# Shaping a nanobody against KhpA

A phenylalanine on a helix, the only aromatic residue in a patch rich in arginines, marks the site considered here on the bacterial RNA-binding protein KhpA. The binder is a nanobody. All structures and binding effects below are computed, and none is an experimental observation.

Target sequence: MEDAMLEFIEQAIKLLVDKPDEVNVDVVETEQRLIYELTVGEGDYGKVIGKQGRNISALRTLVFAINAKEGGKRARLDVID

Starting nanobody: QVQLVESGGGLVQPGGSLRLSCVDSRSLSGVDESNWYRQAPGKERELVAALLNNGLTNYADSVKGRFTISRDNAKNTVYLQMRDLKPEDTAVYYCNLESWFSPADDPWGQGTQVTVSS

Modelled complex:
């Protein structure tokens, strides 16, 4: 796979939501960041975020750690509502 | 309004040390990532160090083992401790504080100049 981070995010989110076929991740590059923009099906936003944001915060922590180990442009995960 | 102030720069000899400070009028309690970037003349701005609110760090290879990022929530201050400075560390250093639940579009501050020269 050419983008292991993209695949990791997609698979993790598909396991959290009710409508896995509606999960989409777009990659946007800016000067400073590589932004993984996540969209999910209607009703699934809360499942991605989790109670008190615990799900999305855990995922973002892993994205940070993986990116720090691998190097390259800094990754950021954004959930598009 | 966001008012980031970087300080602590100066002229230092090779092998010297400096500690940069980054103070924001806002509390650090909402800050998920604290970052230091630098920009040398004629070069693009580059990441130097990043600190996540849970203590994880990301350092540029060129500064690993020499620079340490930290934060003091009681003082609302983020630090960059620089040791064993080299001429290639000469740059303007910029602080950047981000929340994961807000757009990453805060303007850059003026920065603080670090010059390493004999």
């Amino acid at each position: 796979m050419e983008d292991a981070m993209l695949e990791f995010i997609e698979q993790a989110i598909k396991l959290l939501v009710d409508k896995p076929d509606e999960v989409n991740v777009d990659v946007v590059e800016t000067e400073q960041r590589l932004i993984y923009e996540l969209t999910v099906g209607e009703g699934d936003y809360g499942k991605v975020i989790g109670k008190q944001g615990r799900n999305i915060s855990a995922l973002r922590t892993l994205v940070f750690a993986i990116n720090a180990k691998e190097g390259g442009k800094r990754a950021r995960l954004d959930v598009i509502d | 309004q966001v008012q980031l102030v970087e300080s602590g720069g100066g002229l230092v000899q090779p092998g010297g040390s400096l500690r940069l400070s980054c103070v924001d009028s806002r509390s650090l309690s909402g800050v998920d990532e604290s970052n230091w970037y630098r920009q040398a003349p004629g070069k693009e701005r580059e990441l130097v160090a990043a600190l996540l609110n849970n203590g994880l760090t990301n350092y540029a290879d060129s500064v690993k083992g020499r620079f340490t990022i930290s934060r003091d929530n009681a003082k609302n201050t983020v630090y960059l401790q620089m040791r064993d400075l080299k001429p290639e560390d000469t740059a303007v250093y910029y602080c950047n504080l981000e929340s994961w639940f807000s757009p990453a579009d805060d303007p850059w501050g003026q920065g603080t100049q670090v010059t390493v020269s004999s």

Residues are numbered sequentially along each chain, without an antibody numbering scheme. Mutations are always in the nanobody, whose binding loops are CDR1, CDR2 and CDR3. Each variant is built on and compared with the reference, the best design so far.

## 1. Positions 58 and 102

Mutating asparagine 58 to tryptophan and serine 102 to glycine is predicted to be damaging. In CDR2, the large ring extends position 58's reach from the target's Ala68 to its Phe64 and Arg74. However, position 102 in CDR3 loses its backbone hydrogen bond to target Arg76, and binder Asn35 loses its bond to Arg74. The added packing may not repay those losses, and the starting design remains the reference.

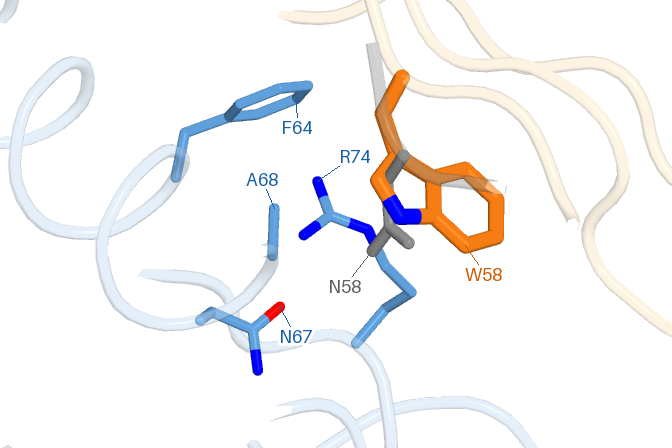
Asparagine 58 (gray) to tryptophan (orange), with target Phe64, Ala68 and Arg74 (blue). Each close-up shows one of several predicted models, with close polar atoms joined by dashes; a bond that most other predictions lack is treated as absent in the text.

## 2. Positions 53 and 58

With asparagine 53 to serine and asparagine 58 to tryptophan, both in CDR2, computed binding goes down. Position 53 makes no lasting contact in either form. Trp58 again lies against target Phe64, Ala68 and Arg74, while binder Asn35 and Tyr37 lose their hydrogen bonds to that arginine. The ring may be disturbing Arg74 in this setting.

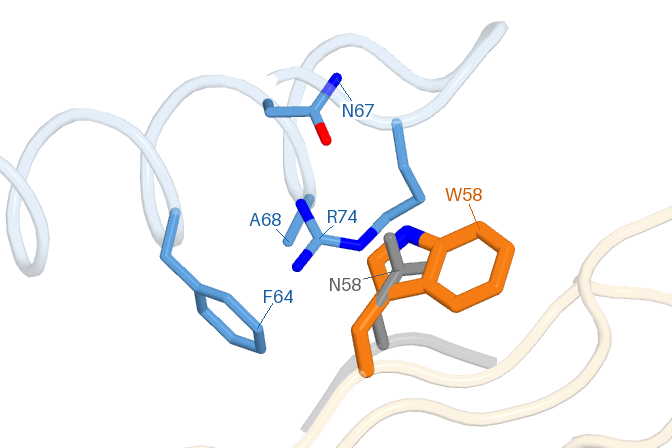
Asparagine 58 to tryptophan beside target Phe64, Asn67, Ala68 and Arg74.

## 3. Positions 54, 58 and 103

Combining asparagine 54 to phenylalanine, asparagine 58 to tryptophan and proline 103 to asparagine is predicted to be damaging. Originally, Asn54 grazes target Thr61, Asn58 rests on target Ala68, and Pro103 has no stable partner. The variant cannot be placed reliably on KhpA, so contacts cannot explain the result.

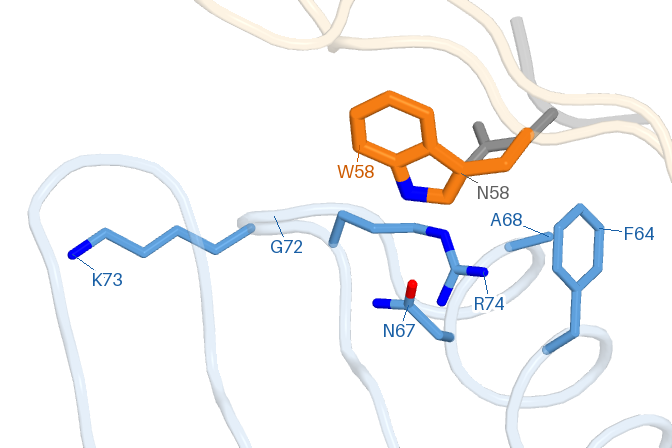
Asparagine 58 to tryptophan, with target Phe64, Ala68, Lys73 and Arg74.

## 4. Positions 33 and 99

Changing glutamate 33 to leucine in CDR1 and serine 99 to lysine in CDR3 sends computed binding down. The binder's Glu33 forms salt bridges with the target's Arg33 and Arg74, whereas leucine offers only packing, against target Phe64 and Arg74. Position 99 loses its backbone bond to target Arg76. Removing an acid and adding a base probably suits this arginine-rich surface poorly.

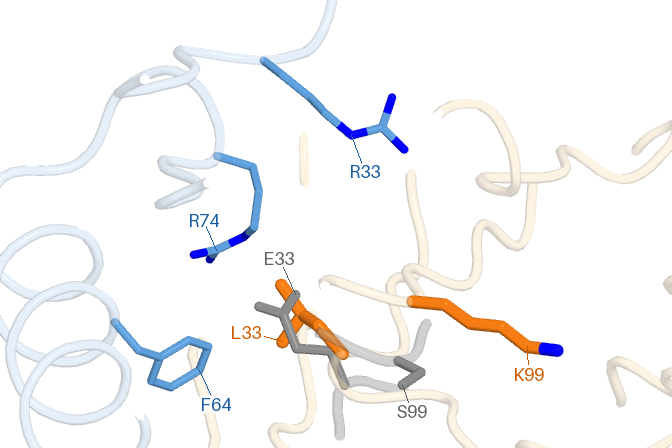
Glutamate 33 to leucine and serine 99 to lysine, with target Arg33, Phe64 and Arg74.

## 5. Positions 33, 56 and 58

Glutamate 33 to valine, leucine 56 to methionine and asparagine 58 to isoleucine are together predicted to be tolerated, with binding about level. Valine gives up the salt bridges, but Met56 adds contact with target Thr61, Ile58 adds target Phe64, and binder Glu98 switches from target Arg76 to Arg74. Gains and losses seem to cancel, and the reference is unchanged.

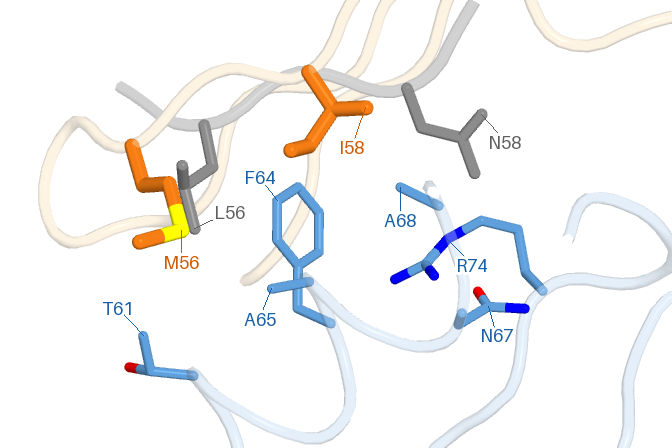
Asparagine 58 to isoleucine and leucine 56 to methionine, with target Thr61, Phe64 and Ala68.

## 6. Positions 54, 99 and 101

With asparagine 54 to phenylalanine, serine 99 to asparagine and phenylalanine 101 to glycine, computed binding goes up. The nanobody shifts, and position 54, previously just brushing target Thr61, lays a ring against Ser57 and Arg60 on the target helix. Position 101 exchanges packing against target Ile56 for a backbone hydrogen bond to target Asp78, while position 99 loses its bond to target Arg76.

An aromatic face suits arginine's flat end, and glycine may let the backbone approach the target strand, though neither effect is isolated. All three mutations enter the reference.

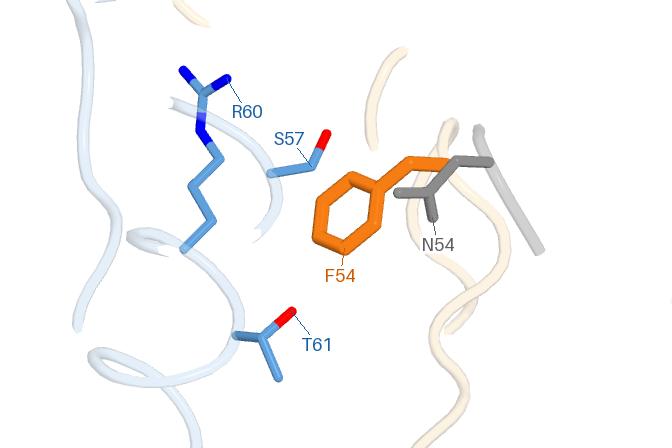
Asparagine 54 to phenylalanine near target Ser57, Arg60 and Thr61, with the old binder laid onto the new pose.

## 7. Positions 53 and 102

The pairing of asparagine 53 to serine and serine 102 to glycine is predicted to be advantageous. Position 53 still has no regular partner, and Gly102 keeps the backbone bond to target Arg76. The gain appears farther along CDR3, where Asp105 now hydrogen-bonds to target Thr30 and the backbone of target Glu31, perhaps because the loop bends more freely.

Both mutations are carried forward. Each appeared earlier in a losing variant with Trp58, a reminder that a combination's outcome need not apply to its parts.

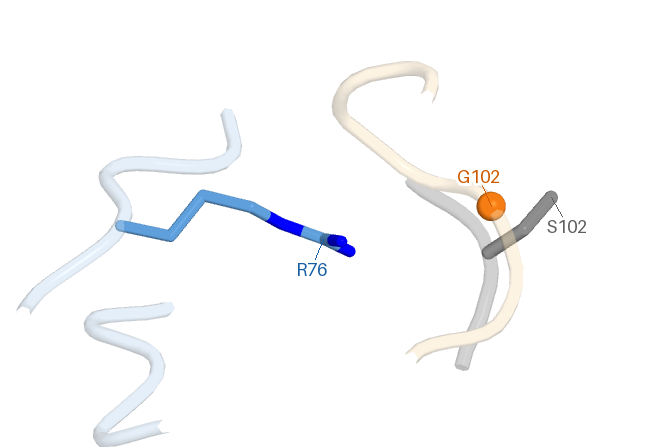
Serine 102 to glycine beside target Arg76.

## 8. Positions 33, 35 and 58

When the variant takes glutamate 33 to alanine, asparagine 35 to leucine and asparagine 58 to arginine, computed binding goes down sharply. No dependable pose emerges. In the reference, Glu33 and Asn35 both engage target Arg74, and Asn58 touches target Phe64. Stripping away two polar partners while adding positive charge nearby is a plausible cause.

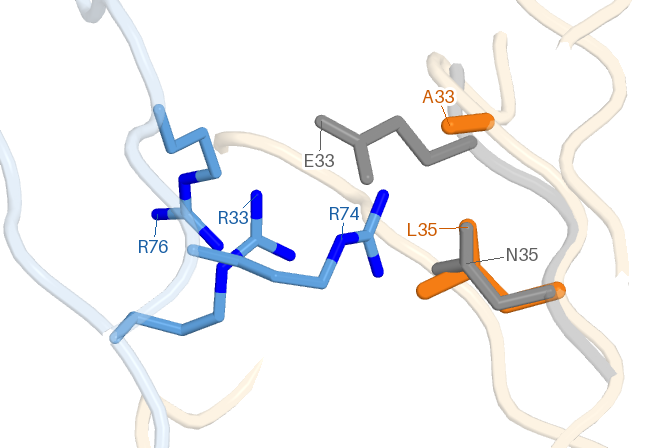
Asparagine 35 to leucine and glutamate 33 to alanine, laid onto the reference pose near target Arg33, Arg74 and Arg76.

## 9. Positions 33, 35 and 58

Glutamate 33 to proline, asparagine 35 to aspartate and asparagine 58 to glutamine are predicted to be severely damaging as a set. The modelled complex is too uncertain to read contacts from. Proline cannot replace the salt bridges to target Arg33 and Arg74 and may distort CDR1. The new acid at 35 does not rescue the combination.

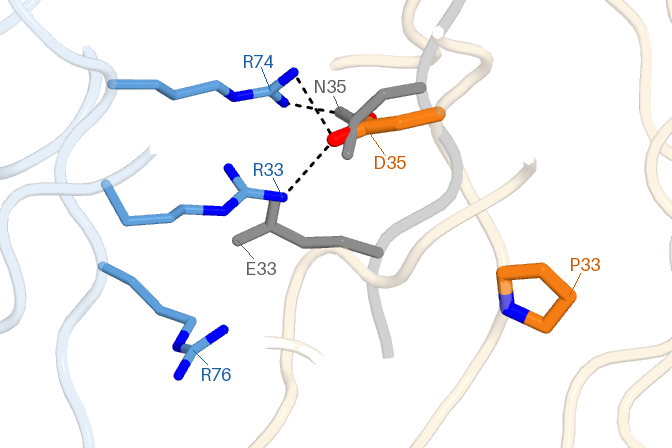
Asparagine 35 to aspartate and glutamate 33 to proline, with target Arg33, Arg74 and Arg76.

## 10. Positions 33, 58 and 102

Mutating glutamate 33 to isoleucine, asparagine 58 to valine and glycine 102 to aspartate brings computed binding far down. Again the placement is unreliable. Isoleucine removes a charge that pairs with two target arginines, and aspartate may restrict the backbone that bonds to target Arg76, but both explanations are conjecture.

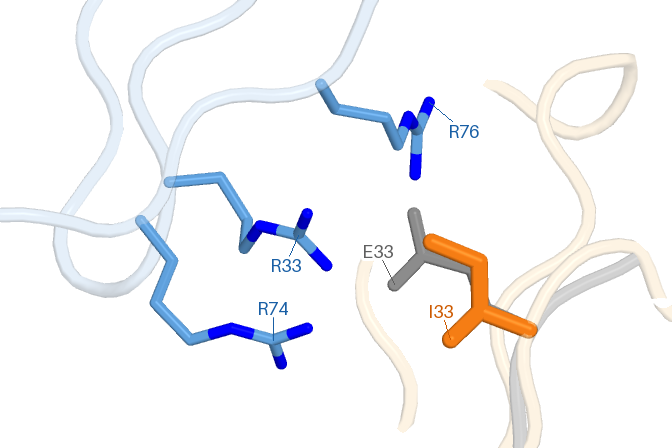
Glutamate 33 to isoleucine, laid onto the reference pose near target Arg33, Arg74 and Arg76.

## 11. Positions 35, 100 and 106

The variant with asparagine 35 to aspartate, tryptophan 100 to glutamate and aspartate 106 to threonine is predicted to be strongly damaging. Asp35 trades a hydrogen bond to target Arg74 for a salt bridge with target Arg33, Glu100 pairs with target Arg60, and Thr106 keeps the backbone bond to target Gln32.

Gone are the tryptophan's packing against target Arg60 and Arg76, binder Phe54's contact with Arg60, and binder Gly101's bond to target Asp78. Covering these arginines may matter more than adding charge pairs.

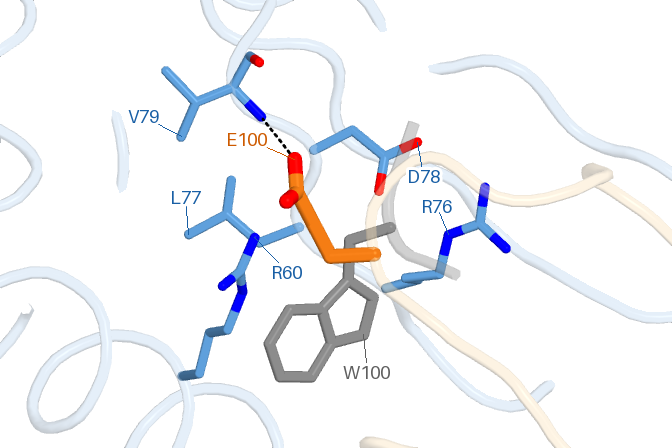
Tryptophan 100 to glutamate, with target Arg60, Arg76, Asp78 and Val79.

## 12. Positions 30, 56 and 58

With glycine 30 to aspartate, leucine 56 to phenylalanine and asparagine 58 to tryptophan, computed binding goes up. Asp30 in CDR1 makes no persistent contact. Phe56 covers target Thr61 and Phe64 as leucine does, but with a broader face, and Trp58 extends from target Phe64 to Ala68.

The rings plausibly bury this nonpolar stretch of helix more fully. Unlike in variants 1 and 2, tryptophan arrives without loss of hydrogen bonds to target Arg74. This variant becomes the reference.

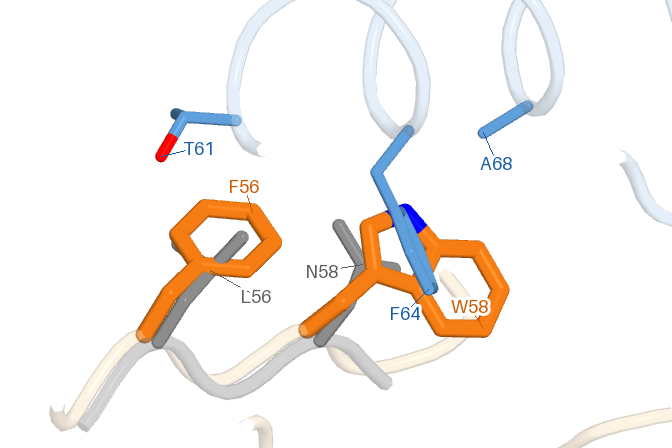
Leucine 56 to phenylalanine and asparagine 58 to tryptophan, with target Thr61, Phe64 and Ala68.

## 13. Positions 96, 101 and 105

In CDR3, asparagine 96 to valine, glycine 101 to aspartate and aspartate 105 to proline are predicted to be highly damaging. Position 96 has little contact to lose, and Asp101 swaps the backbone bond to target Asp78 for a salt bridge with target Arg60. Proline, lacking a polar side chain and a backbone NH, gives up position 105's hydrogen bonds to the target's Thr30 to Gln32 loop, probably a substantial cost.

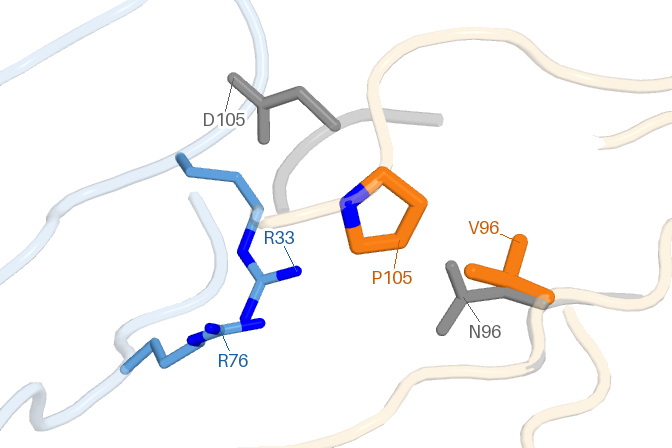
Aspartate 105 to proline and asparagine 96 to valine, with target Arg33 and Arg76 and the old binder laid onto the new pose.

## 14. Positions 35, 54 and 96

Changing asparagine 35 to glutamate, phenylalanine 54 to serine and asparagine 96 to serine drives computed binding steeply down. Glu35 pairs with target Arg33 instead of bonding to target Arg74, and binder Glu33 loses both salt bridges, suggesting that the neighbouring acids compete. Ser54 cannot reproduce the ring's packing against target Ser57 and Arg60, while position 96 stays peripheral.

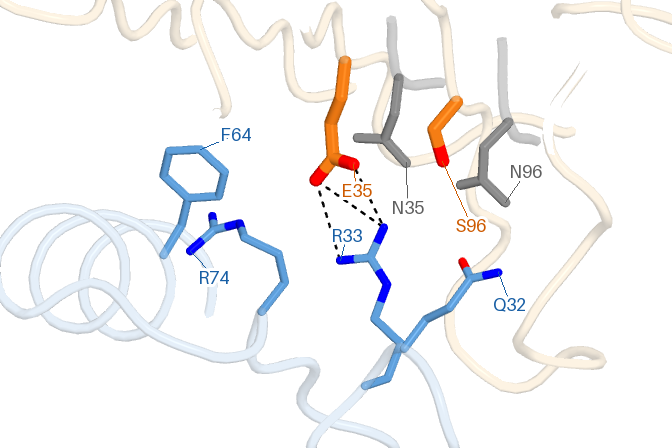
Asparagine 35 to glutamate and asparagine 96 to serine, with target Gln32, Arg33, Phe64 and Arg74.

## 15. Positions 96 and 102

Asparagine 96 to tyrosine with glycine 102 to isoleucine is predicted to be damaging. Tyrosine turns a glancing contact with target Gln32 into packing, and Ile102 retains the backbone bond to target Arg76. Yet binder Asp105 loses its hydrogen bonds to target Thr30 and Glu31, so the added bulk may displace that part of CDR3.

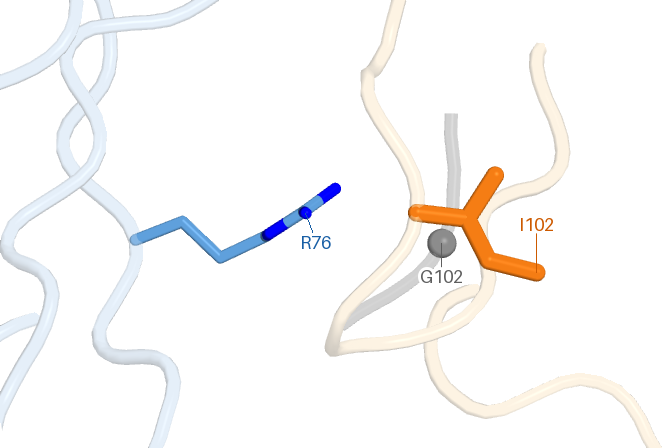
Glycine 102 to isoleucine beside target Arg76.

## 16. Positions 52, 98 and 101

After mutation of leucine 52 to isoleucine, glutamate 98 to asparagine and glycine 101 to leucine, computed binding goes down markedly. Ile52 keeps target Phe64 and adds target Thr61. Neutral Asn98 still reaches target Arg33 and Arg76 but forms neither salt bridge, and Leu101 loses the backbone bond to target Asp78. These polar losses likely outweigh the extra packing.

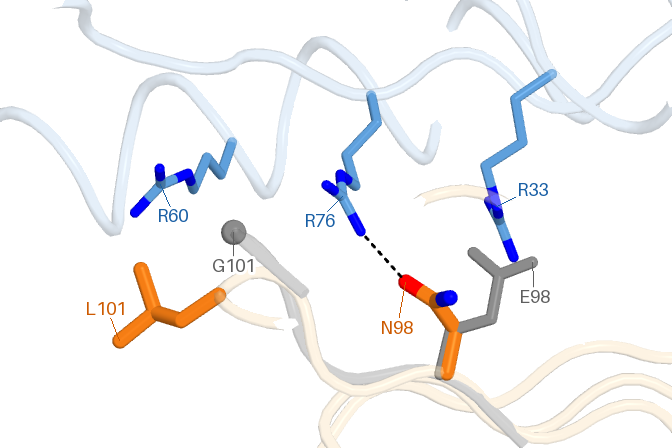
Glutamate 98 to asparagine and glycine 101 to leucine, with target Arg33, Arg60 and Arg76 and the old binder laid onto the new pose.

## 17. Positions 54, 58 and 101

Phenylalanine 54 to asparagine, tryptophan 58 to glutamine and glycine 101 to phenylalanine are together predicted to be very damaging. Asn54 hydrogen-bonds to target Thr61 instead of covering target Ser57 and Arg60. Gln58 still meets target Phe64 and Ala68, with a smaller, more polar side chain, and Phe101 touches target Ile49 rather than bonding to target Asp78. Two of these mutations reverse changes from variant 6, consistent with their suspected value.

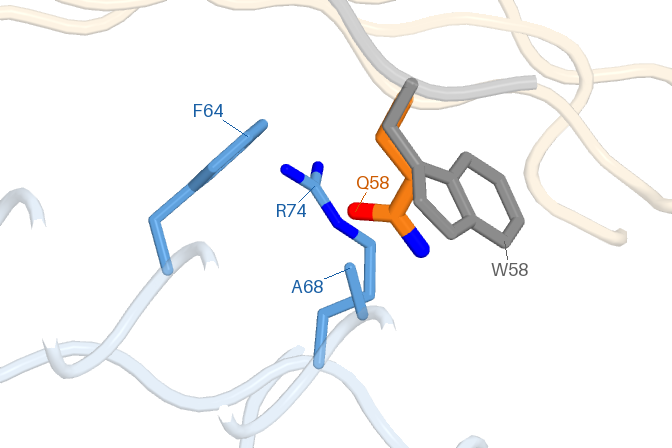
Tryptophan 58 to glutamine near target Phe64, Ala68 and Arg74, with the old binder laid onto the new pose.

## 18. Positions 58, 105 and 106

With tryptophan 58 to isoleucine, aspartate 105 to serine and aspartate 106 to asparagine, computed binding goes down a long way. Ile58 only skims target Phe64 and Arg74. Ser105 reduces a network of hydrogen bonds to a faint contact with target Thr30, and Asn106 loses the backbone bond to target Gln32. The hold on both helix and loop appears to loosen.

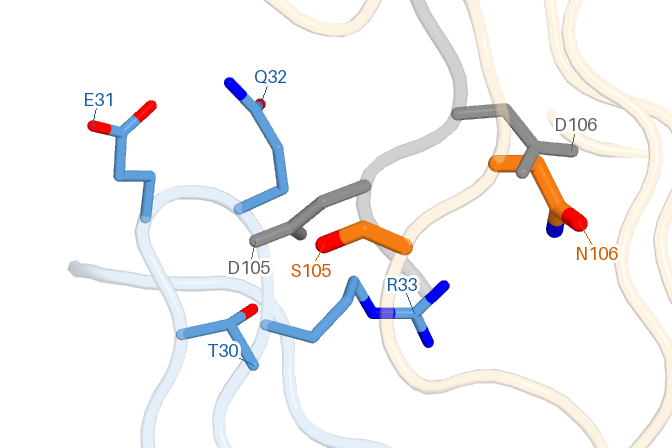
Aspartate 105 to serine and aspartate 106 to asparagine, with target Thr30, Glu31, Gln32 and Arg33.

## What KhpA wants from a binder

The best design is variant 12, predicted to bind far better than the start. It carries Asp30, Ser53, Phe54, Phe56, Trp58, Asn99, Gly101 and Gly102, and its interface is modelled with confidence.

Final nanobody: QVQLVESGGGLVQPGGSLRLSCVDSRSLSDVDESNWYRQAPGKERELVAALLSFGFTWYADSVKGRFTISRDNAKNTVYLQMRDLKPEDTAVYYCNLENWGGPADDPWGQGTQVTVSS

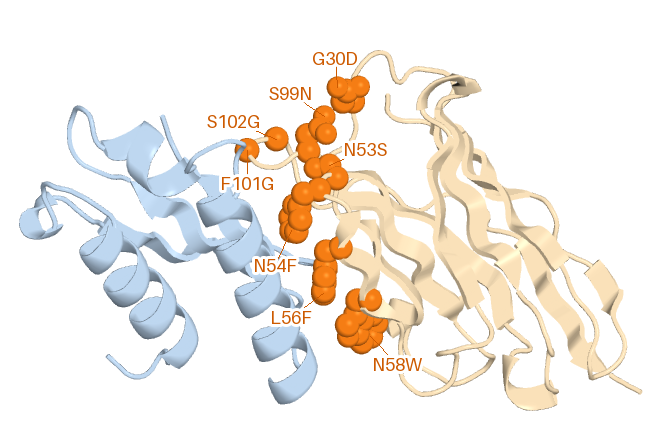
The final complex, with KhpA pale blue, the nanobody pale orange and side chains that differ from the start as orange spheres.

The predictions favor acids at binder positions 33 and 98, which between them pair with target Arg33, Arg74 and Arg76, supported by neutral hydrogen-bonding partners at 35 and 37. They favor aromatic rings at 54 and 100 against target Arg60, and at 56 and 58 around target Phe64, provided the bonds to Arg74 survive. In CDR3, they favor glycines at 101 and 102, whose backbones bond to the target strand, and Asp105 against the target's Thr30 to Gln32 loop.

Because the mutations come in groups, each preference is an inference. On that basis, the predictions argue against adding an acid at 35, enlarging the two glycines, or giving up aromatic packing and established hydrogen bonds for one more salt bridge.